Designing a minibinder against a UspA domain-containing protein

A surface that mixes charged and oily side chains poses a chemical problem: a binder has to cover the nonpolar parts without stripping water from a charge and leaving it unpaired. The site considered here is such a surface, made largely of helix and loop, on a UspA domain-containing protein from a Candidatus Melainabacteria bacterium.

Target sequence: MKVLIAVEESECSRLALESVVKRHWPEGSQFRVISVVEPMPFYGAEIYSPHVINSIVEAEKEVSNRKRQLVKDDVELLKAAHSEDSVSGDVLSGDVRHCILDESKEWGADLIVLGSHARKGFSKLFLGSVAEGVAGNADCSVEIVKGKITH

Starting binder, 80 residues: RKFSPRVQNILRLLKKIAKNLVELLRSRGLDVDATVTLEDDDDDDDDDNVYMVIKAKGDPEAVRQVSNLLTVAFKRLMRR

Structure prediction before any mutation:
């Protein structure tokens, strides 16, 4: 069984990974951990100078480095639980929904696991837009692990 | 105030963005100045309570461009 886990720097994402670590999986299952770096949006600024671009790129590199460390740590947890040869990881760049869906199709995932925040105290609990978009468009099963709202 | 090395590096990156964008806008003839600081409501160990303060003046559109880019950058950099 091929399991794709999409992770970010959130409690619900951490809970999603922990649930995969703790479960029994069919023999020969494979795990792939990804995180997605979103590009900085350019609101109202059509053309930046090289200096502005370089400072944005430096900031994006900092975000990318944090996501690489997150993926590395999560891959190590899964390897400890399931074996080194069954776990891979990567950091992708682009639109979060598209990256998850494209990676799932290209890798041939049987299951996508992702975390989603739950919001209380307004009208009702809502899934995040990424979770809804992935669940509605994936060619395989999608598991959404809900985290508690921390306010 | 003593922020963690992570938060100090984030402030450094935000200041670079602010400086370079202000210089660009000034080179295009727009009157603008902006400075960036980070503030903490609690002790130094609580990164969740860090917020950004932008002090800016000048042409309203230039101020909006600086504020918008810094706001997005702060949100991306502080996300955990």
């Amino acid at each position: 069984m091929k399991v794709l886990i999409a992770v970010e720097e959130s409690e619900c994402s951490r809970l999603a990974l922990e649930s995969v670590v703790k479960r029994h999986w069919p023999e020969g299952s494979q795990f792939r951990v990804i995180s997605v770096v979103e590009p900085m949006p350019f609101y109202g600024a059509e053309i930046y100078s090289p200096h502005v671009i370089n400072s944005i790129v430096e900031a994006e590199k900092e975000v990318s480095n944090r996501k690489r460390q997150l993926v590395k740590d999560d891959v190590e947890l899964l390897k400890a639980a399931h074996s080194e040869d069954s776990v891979s990881g990567d950091v992708l760049s682009g639109d979060v929904r598209h990256c998850i869906l494209d990676e799932s199709k290209e890798w041939g995932a049987d299951l996508i696991v992702l975390g989603s925040h739950a919001r209380k105290g307004f009208s009702k609990l809502f899934l995040g837009s990424v979770a809804e978009g992935v669940a509605g468009n994936a060619d395989c099963s999608v598991e959404i692990v809900k985290g508690k709202i921390t306010h | 105030r003593k922020f963690s090395p992570r938060v100090q590096n984030i402030l450094r990156l935000l200041k670079k963005i602010a400086k370079n964008l202000v210089e660009l806008l000034r080179s295009r003839g727009l009157d603008v100045d902006a400075t960036v600081t980070l503030e903490d409501d609690d002790d130094d160990d609580d990164d969740d309570n860090v917020y950004m303060v932008i002090k800016a003046k000048g042409d309203p559109e230039a101020v909006r461009q600086v504020s918008n880019l810094l706001t997005v950058a702060f949100k991306r950099l502080m996300r955990r």

All structures and effects described here come from computational prediction, not measurement, and real binding may differ. Each design makes one or more replacements in the parent, meaning the best binder so far. The first parent is the starting binder, which has no reliably predicted position on the target.

Design 1. Relative to the parent, the binder with R to K at position 28 is predicted to bind about the same. This replacement, in the binder's first helix, exchanges one long, positive side chain for another. Neither version docks convincingly, so there are no contacts to compare, and the parent is unchanged.

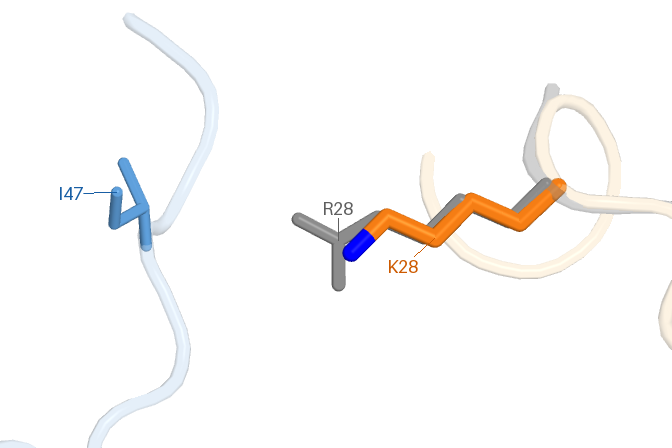
R to K at binder position 28 near target I47, with the old side chain in gray, the new one in orange and target residues in blue. In every panel, a dashed line is a polar contact in that particular model; the discussion ignores those that don't recur across predictions.

Design 2. The variant with I to T at position 10 behaves in the prediction as a greatly improved binder. The complex now has a well-defined arrangement, in which T10, on the first helix, hydrogen bonds to target R66. Both isoleucine and threonine branch at the beta carbon, but only threonine has a hydroxyl to offer an arginine. That polar pairing plausibly helps fix the helix in place. This design becomes the parent.

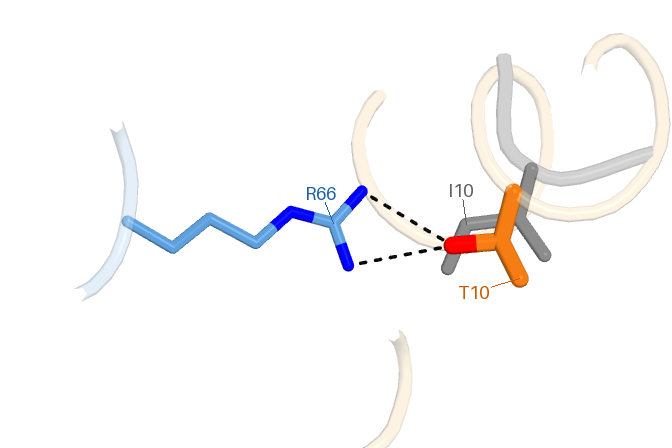
I to T at binder position 10, with target R66.

Design 3. The variant with R to Y at position 76 is predicted to gain affinity for the target. On the binder's second helix, R76 packs against target E38, forms a salt bridge with it and hydrogen bonds to its backbone. Tyrosine gives up the salt bridge, keeps the packing and the backbone bond, and also lies against target P39, M40, E60 and V63. A broad ring with a polar tip seems to suit this mixed patch better than a charge does.

The first helix adjusts too. Binder N9 picks up target E62 and L21 picks up I47, while L13 leaves A59, L24 leaves Y48, and R28 loses its bond to the I47 backbone. Y76 is carried forward.

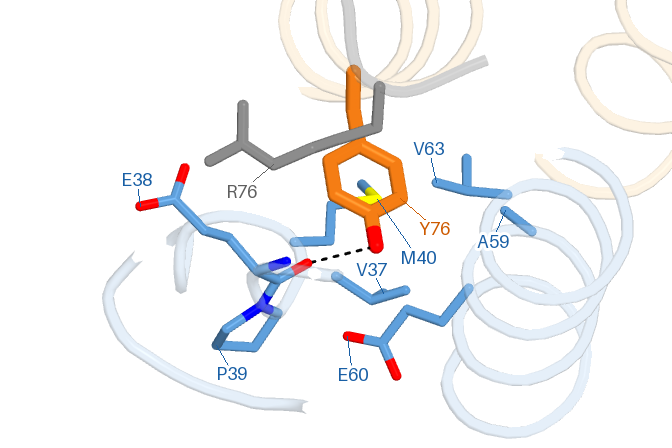
R to Y at binder position 76, with target E38, P39, M40, E60 and V63.

Design 4. The binder with T to I at position 10, R to K at position 12 and Y to R at position 76 is expected to bind the target far less avidly than the parent. It has no dependable docked structure. In the parent, T10 bonds to target R66, R12 forms a salt bridge with E58, and Y76 covers the patch around P39. The variant is simply the starting binder with K12, so undoing the earlier gains is a sufficient explanation, and the lysine's own effect is unknown. The parent stays.

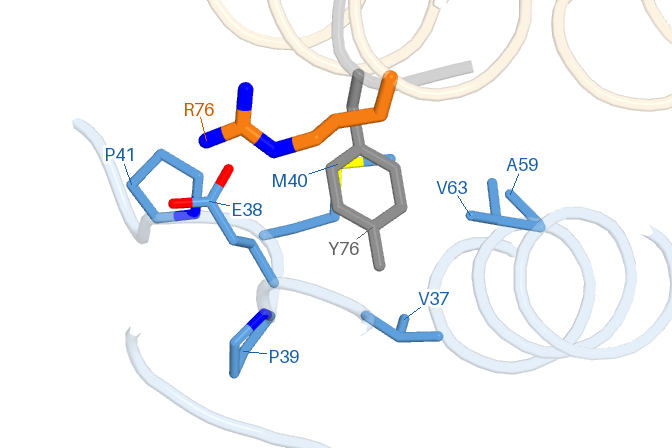
Y to R at binder position 76, with target E38, P39, M40 and V63.

Design 5. Relative to the parent, the binder with V to T at position 72 is computed to bind about the same. V72, on the second helix, rests on target M40, P41 and Y43. Threonine has nearly the same shape and holds on to M40 and P41, although the Y43 contact lapses, as does that between binder L69 and target I47. A hydroxyl appears tolerable here but finds no bonding partner, and valine is retained.

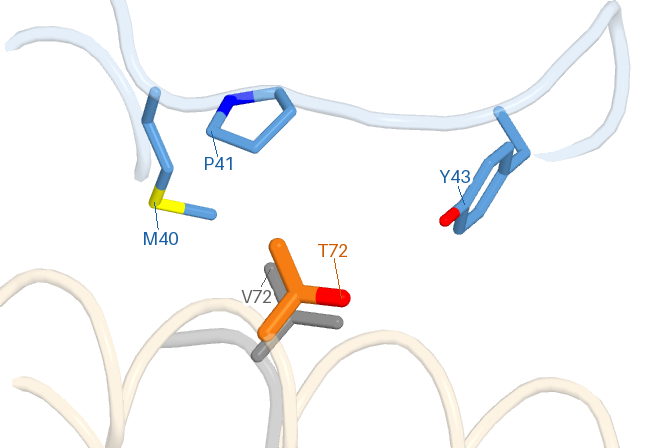
V to T at binder position 72, with target M40, P41 and Y43.

Design 6. The variant with L to D at position 24 is modelled as a binder equivalent to the parent. L24, late in the first helix, touches target I47 and S49, whereas aspartate touches only S49. Binder L21 also leaves I47, L69 moves from I47 to Y48, and R28 loses a hydrogen bond to the target's E46 backbone. That so much can change without a predicted cost suggests that the contacts around I47 contribute little. The replacement is not adopted.

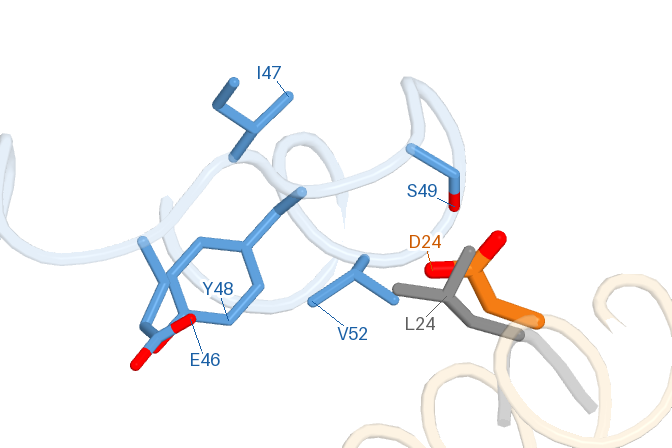
L to D at binder position 24, with target I47, Y48 and S49.

Design 7. The variant with N to T at position 9 is expected to keep the affinity of the parent. N9, on the first helix, both packs against target E62 and hydrogen bonds to it, and threonine preserves only the packing. An exposed hydrogen bond competes with water, which may be why this one seems dispensable. The parent keeps N9.

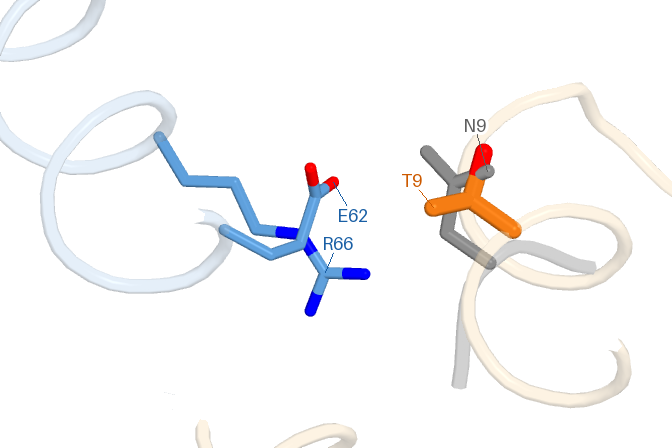
N to T at binder position 9, with target E62 and R66.

Design 8. The binder with A to D at position 73 is predicted to bind the target much less avidly than the parent. A73 sets its methyl group against target M40, from the same face of the second helix as Y76. With aspartate, the prediction no longer settles on a credible complex. The likely reason is that a larger, charged group is pressed against methionine, which cannot make up for the water the carboxylate loses. Alanine stays.

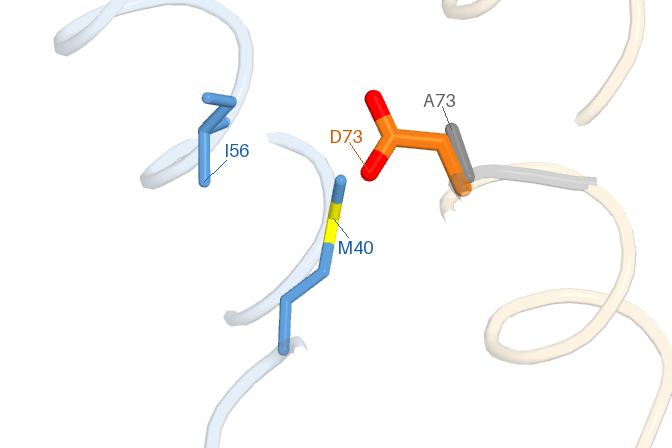
A to D at binder position 73, laid onto the parent's docked structure, with target M40 and I56.

Design 9. Relative to the parent, the binder with E to D at position 23, L to D at position 24 and R to P at position 79 is predicted to bind better. Position 23 has no lasting contact with the target in either form. D24 again keeps target S49 and lets go of I47. In the binder's terminal loop, R79 forms a salt bridge with target E38, while proline makes no persistent contact. Elsewhere, binder L69 gains target Y48 and I56, L21 leaves I47, and the hydrogen bonds from N9 to E62 and from R28 to the E46 backbone disappear.

These contacts do not clearly explain the gain. D24 alone makes no evident difference in design 6, and the other replacements are not tested separately, so none can take the credit. All three pass into the new parent.

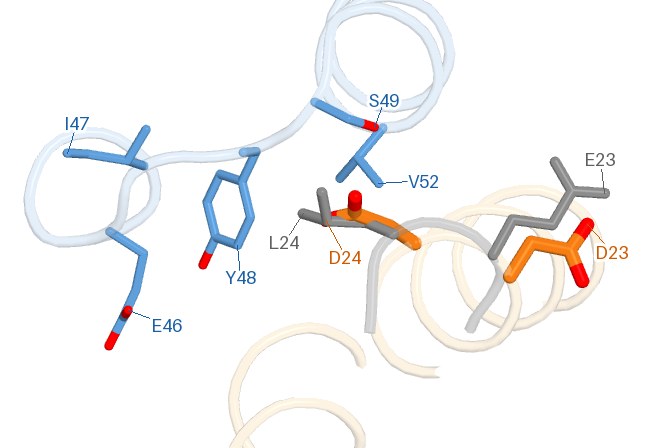
L to D at binder position 24 and E to D at position 23, with target I47, Y48 and S49.

Design 10. The variant with N to T at position 9 behaves, by prediction, as the equal of this new parent. N9 now only grazes target E62 and R66, and threonine packs against E62. As in design 7, either small polar residue seems to serve, and N9 remains.

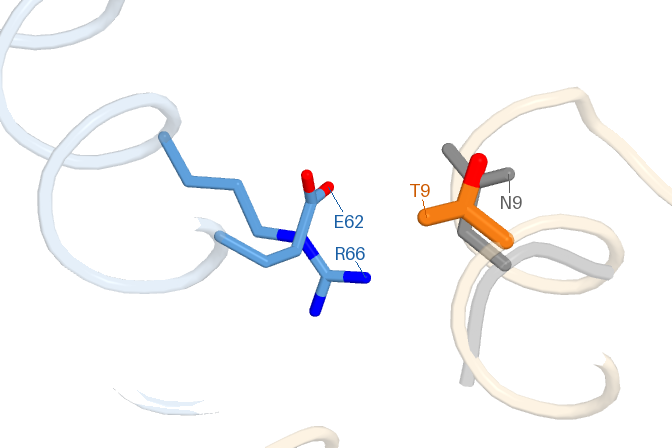
N to T at binder position 9, with target E62 and R66.

Design 11. The variant with L to Y at position 30, V to I at position 32 and V to T at position 72 is predicted to keep the parent's affinity. Binder positions 30, in a loop, and 32, in the first strand, do not engage the target consistently before or after. T72 lies on target M40 and P41 just as valine does. The interface is essentially unaltered, and none of the replacements is kept.

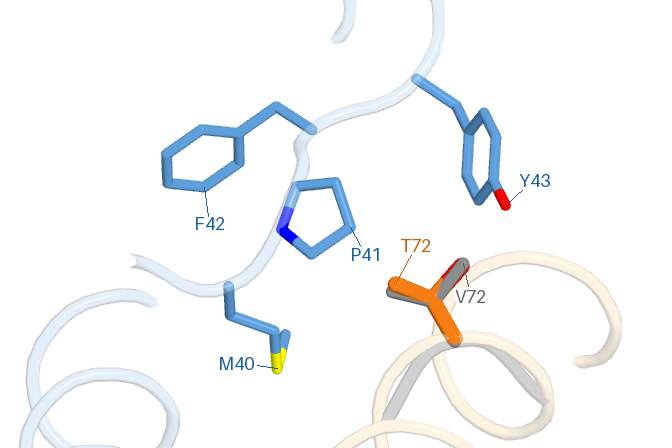
V to T at binder position 72, with target M40, P41, F42 and Y43.

Design 12. The binder with V to T at position 72 alone is expected to bind the target about as avidly as the parent. Where valine contacts target M40 and P41, threonine here contacts P41 and Y43. P41 is the constant partner across the designs that vary this position, which suggests that a compact side chain beside the proline is enough. V72 stays.

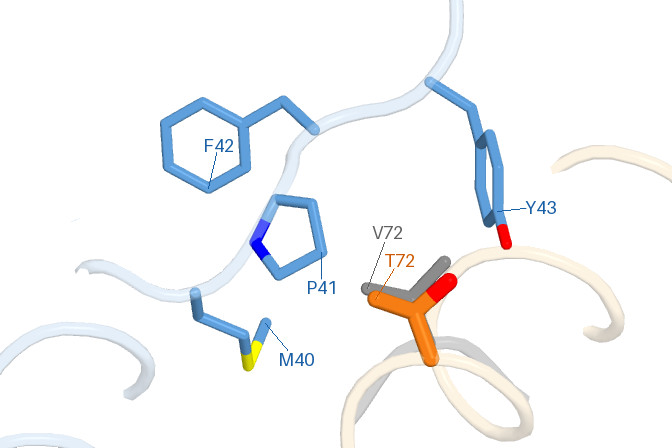
V to T at binder position 72, with target M40, P41 and Y43.

Design 13. Relative to the parent, the binder with Y to V at position 76 is predicted to bind far worse. Valine reaches only target M40, giving up the hydrogen bond to the E38 backbone and the packing on E38, P39, E60 and V63. New contacts from binder N9 to target E62 and from L13 to A59 do not compensate. Taken with design 3, this implies that the position needs reach and a hydrogen-bonding tip, which arginine also has, and benefits further from a ring. Tyrosine is retained.

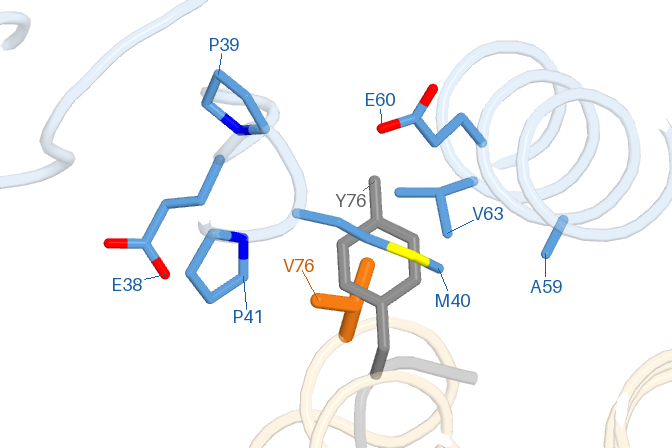
Y to V at binder position 76, with target E38, P39, M40, E60 and V63.

Design 14. The variant with V to A at position 7 is computed to be a binder on a par with the parent. Neither side chain, early in the first helix, stays in contact with the target, so trimming it takes nothing obvious from the interface. The parent is unchanged.

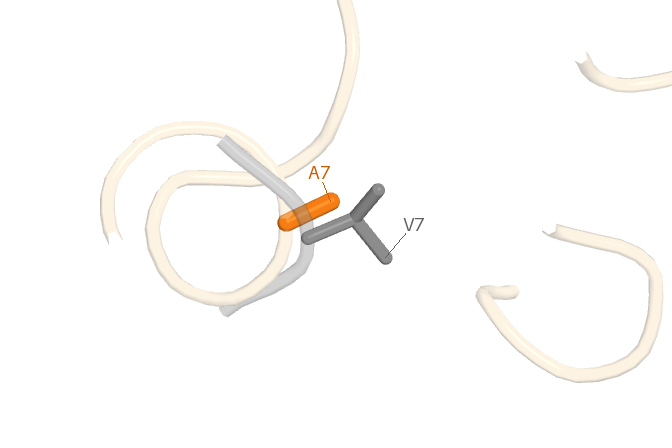
V to A at binder position 7, with no target residue near enough to draw.

Design 15. The variant with L to A at position 21, D to E at position 48 and L to V at position 77 is expected to lose much of its affinity for the target. L21 packs on target Y48 and V52, but alanine only brushes V52. The binder's own position 48, in a loop, has no regular target partner either way. At the end of the second helix, V77 preserves the backbone hydrogen bond to target R66 but loses leucine's packing on A59 and E62, although binder L13 now reaches A59. Shortening the leucines probably leaves gaps in the interface, but their separate effects cannot be told apart. The parent stands.

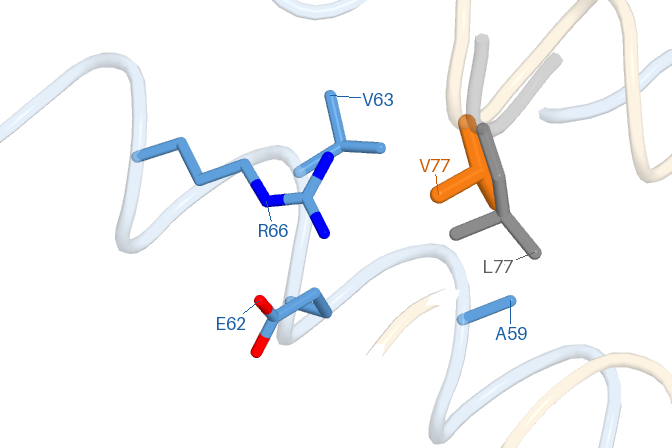
L to V at binder position 77, with target A59, E62, V63 and R66.

Design 16. The binder with L to M at position 21 is predicted to bind the target as avidly as the parent. Methionine is nonpolar and close to leucine in size, and it covers the same target residues, Y48 and V52. Binder L69 loses touch with target I56 at no apparent cost. Either side chain seems to fill this spot, and leucine is kept.

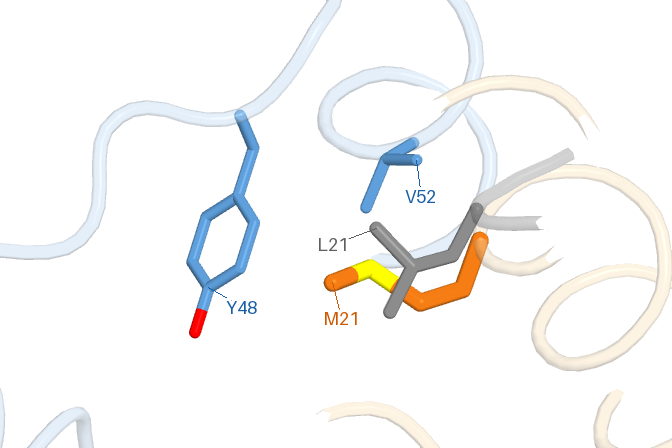
L to M at binder position 21, with target Y48 and V52.

Design 17. Relative to the parent, the binder with L to F at position 77 is expected to bind much worse. Phenylalanine still touches target A59, but trades E62 for V63 and loses the backbone hydrogen bond to R66. Binder A73 also comes away from target M40, and a new bond from N9 to E62 does not make up for it. The rigid ring may be too bulky, nudging the second helix out of place. Leucine stays.

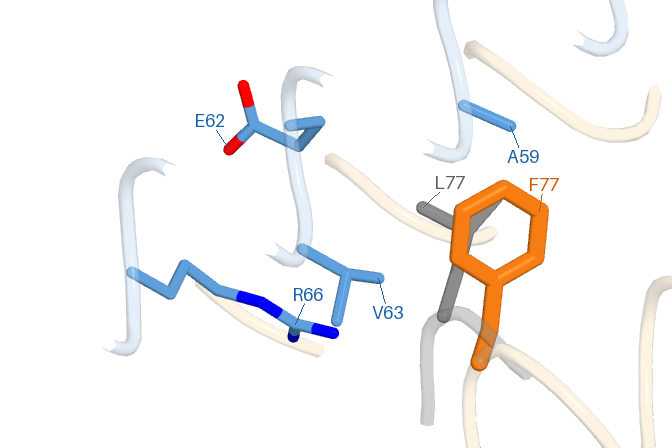
L to F at binder position 77, with target A59, E62, V63 and R66.

The best binder overall is design 9, which carries T10, D23, D24, Y76 and P79. It has a confidently modelled interface and is predicted to bind far better than the start.

Final sequence: RKFSPRVQNTLRLLKKIAKNLVDDLRSRGLDVDATVTLEDDDDDDDDDNVYMVIKAKGDPEAVRQVSNLLTVAFKYLMPR

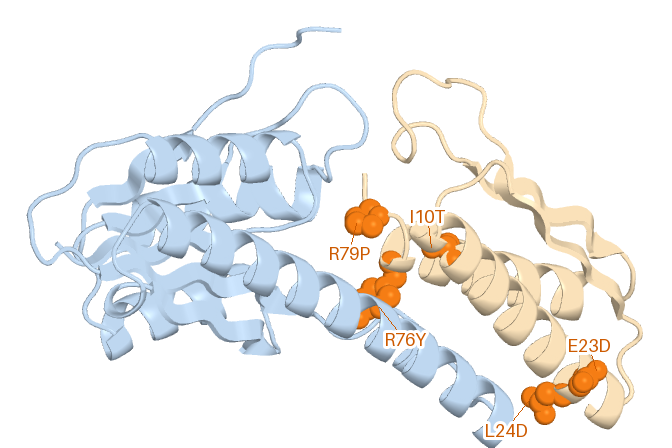
The final complex, with the target in pale blue, the binder in pale orange and side chains that differ from the start as orange spheres.

For this target, the predictions favor a binder that lays two helices across the site. On the second helix, they favor tyrosine at position 76, bonded to the target's E38 backbone and spread over P39, M40, E60 and V63. Beside it, they favor a small, uncharged residue at 73 against M40, and leucine at 77, fitting against A59 and E62 while its backbone bonds to R66. Position 72 accepts valine or threonine next to P41.

On the first helix, they favor threonine at position 10 as a hydrogen-bond partner for target R66, and accept leucine or methionine at 21 over Y48 and V52. Binder R6, L13, K16, I17, N20 and L69 complete the modelled interface, including a salt bridge from K16 to target E58, but their preferences are untested. Positions 7, 9 and 24 tolerate the alternatives tried.

The predictions argue against isoleucine at 10, a carboxylate at 73, a short side chain at 76, phenylalanine at 77, and shortening 21 and 77 together. Although the site is rich in glutamate, the salt bridges to target E38 appear expendable, and close packing with well-placed hydrogen bonds seems to count for more.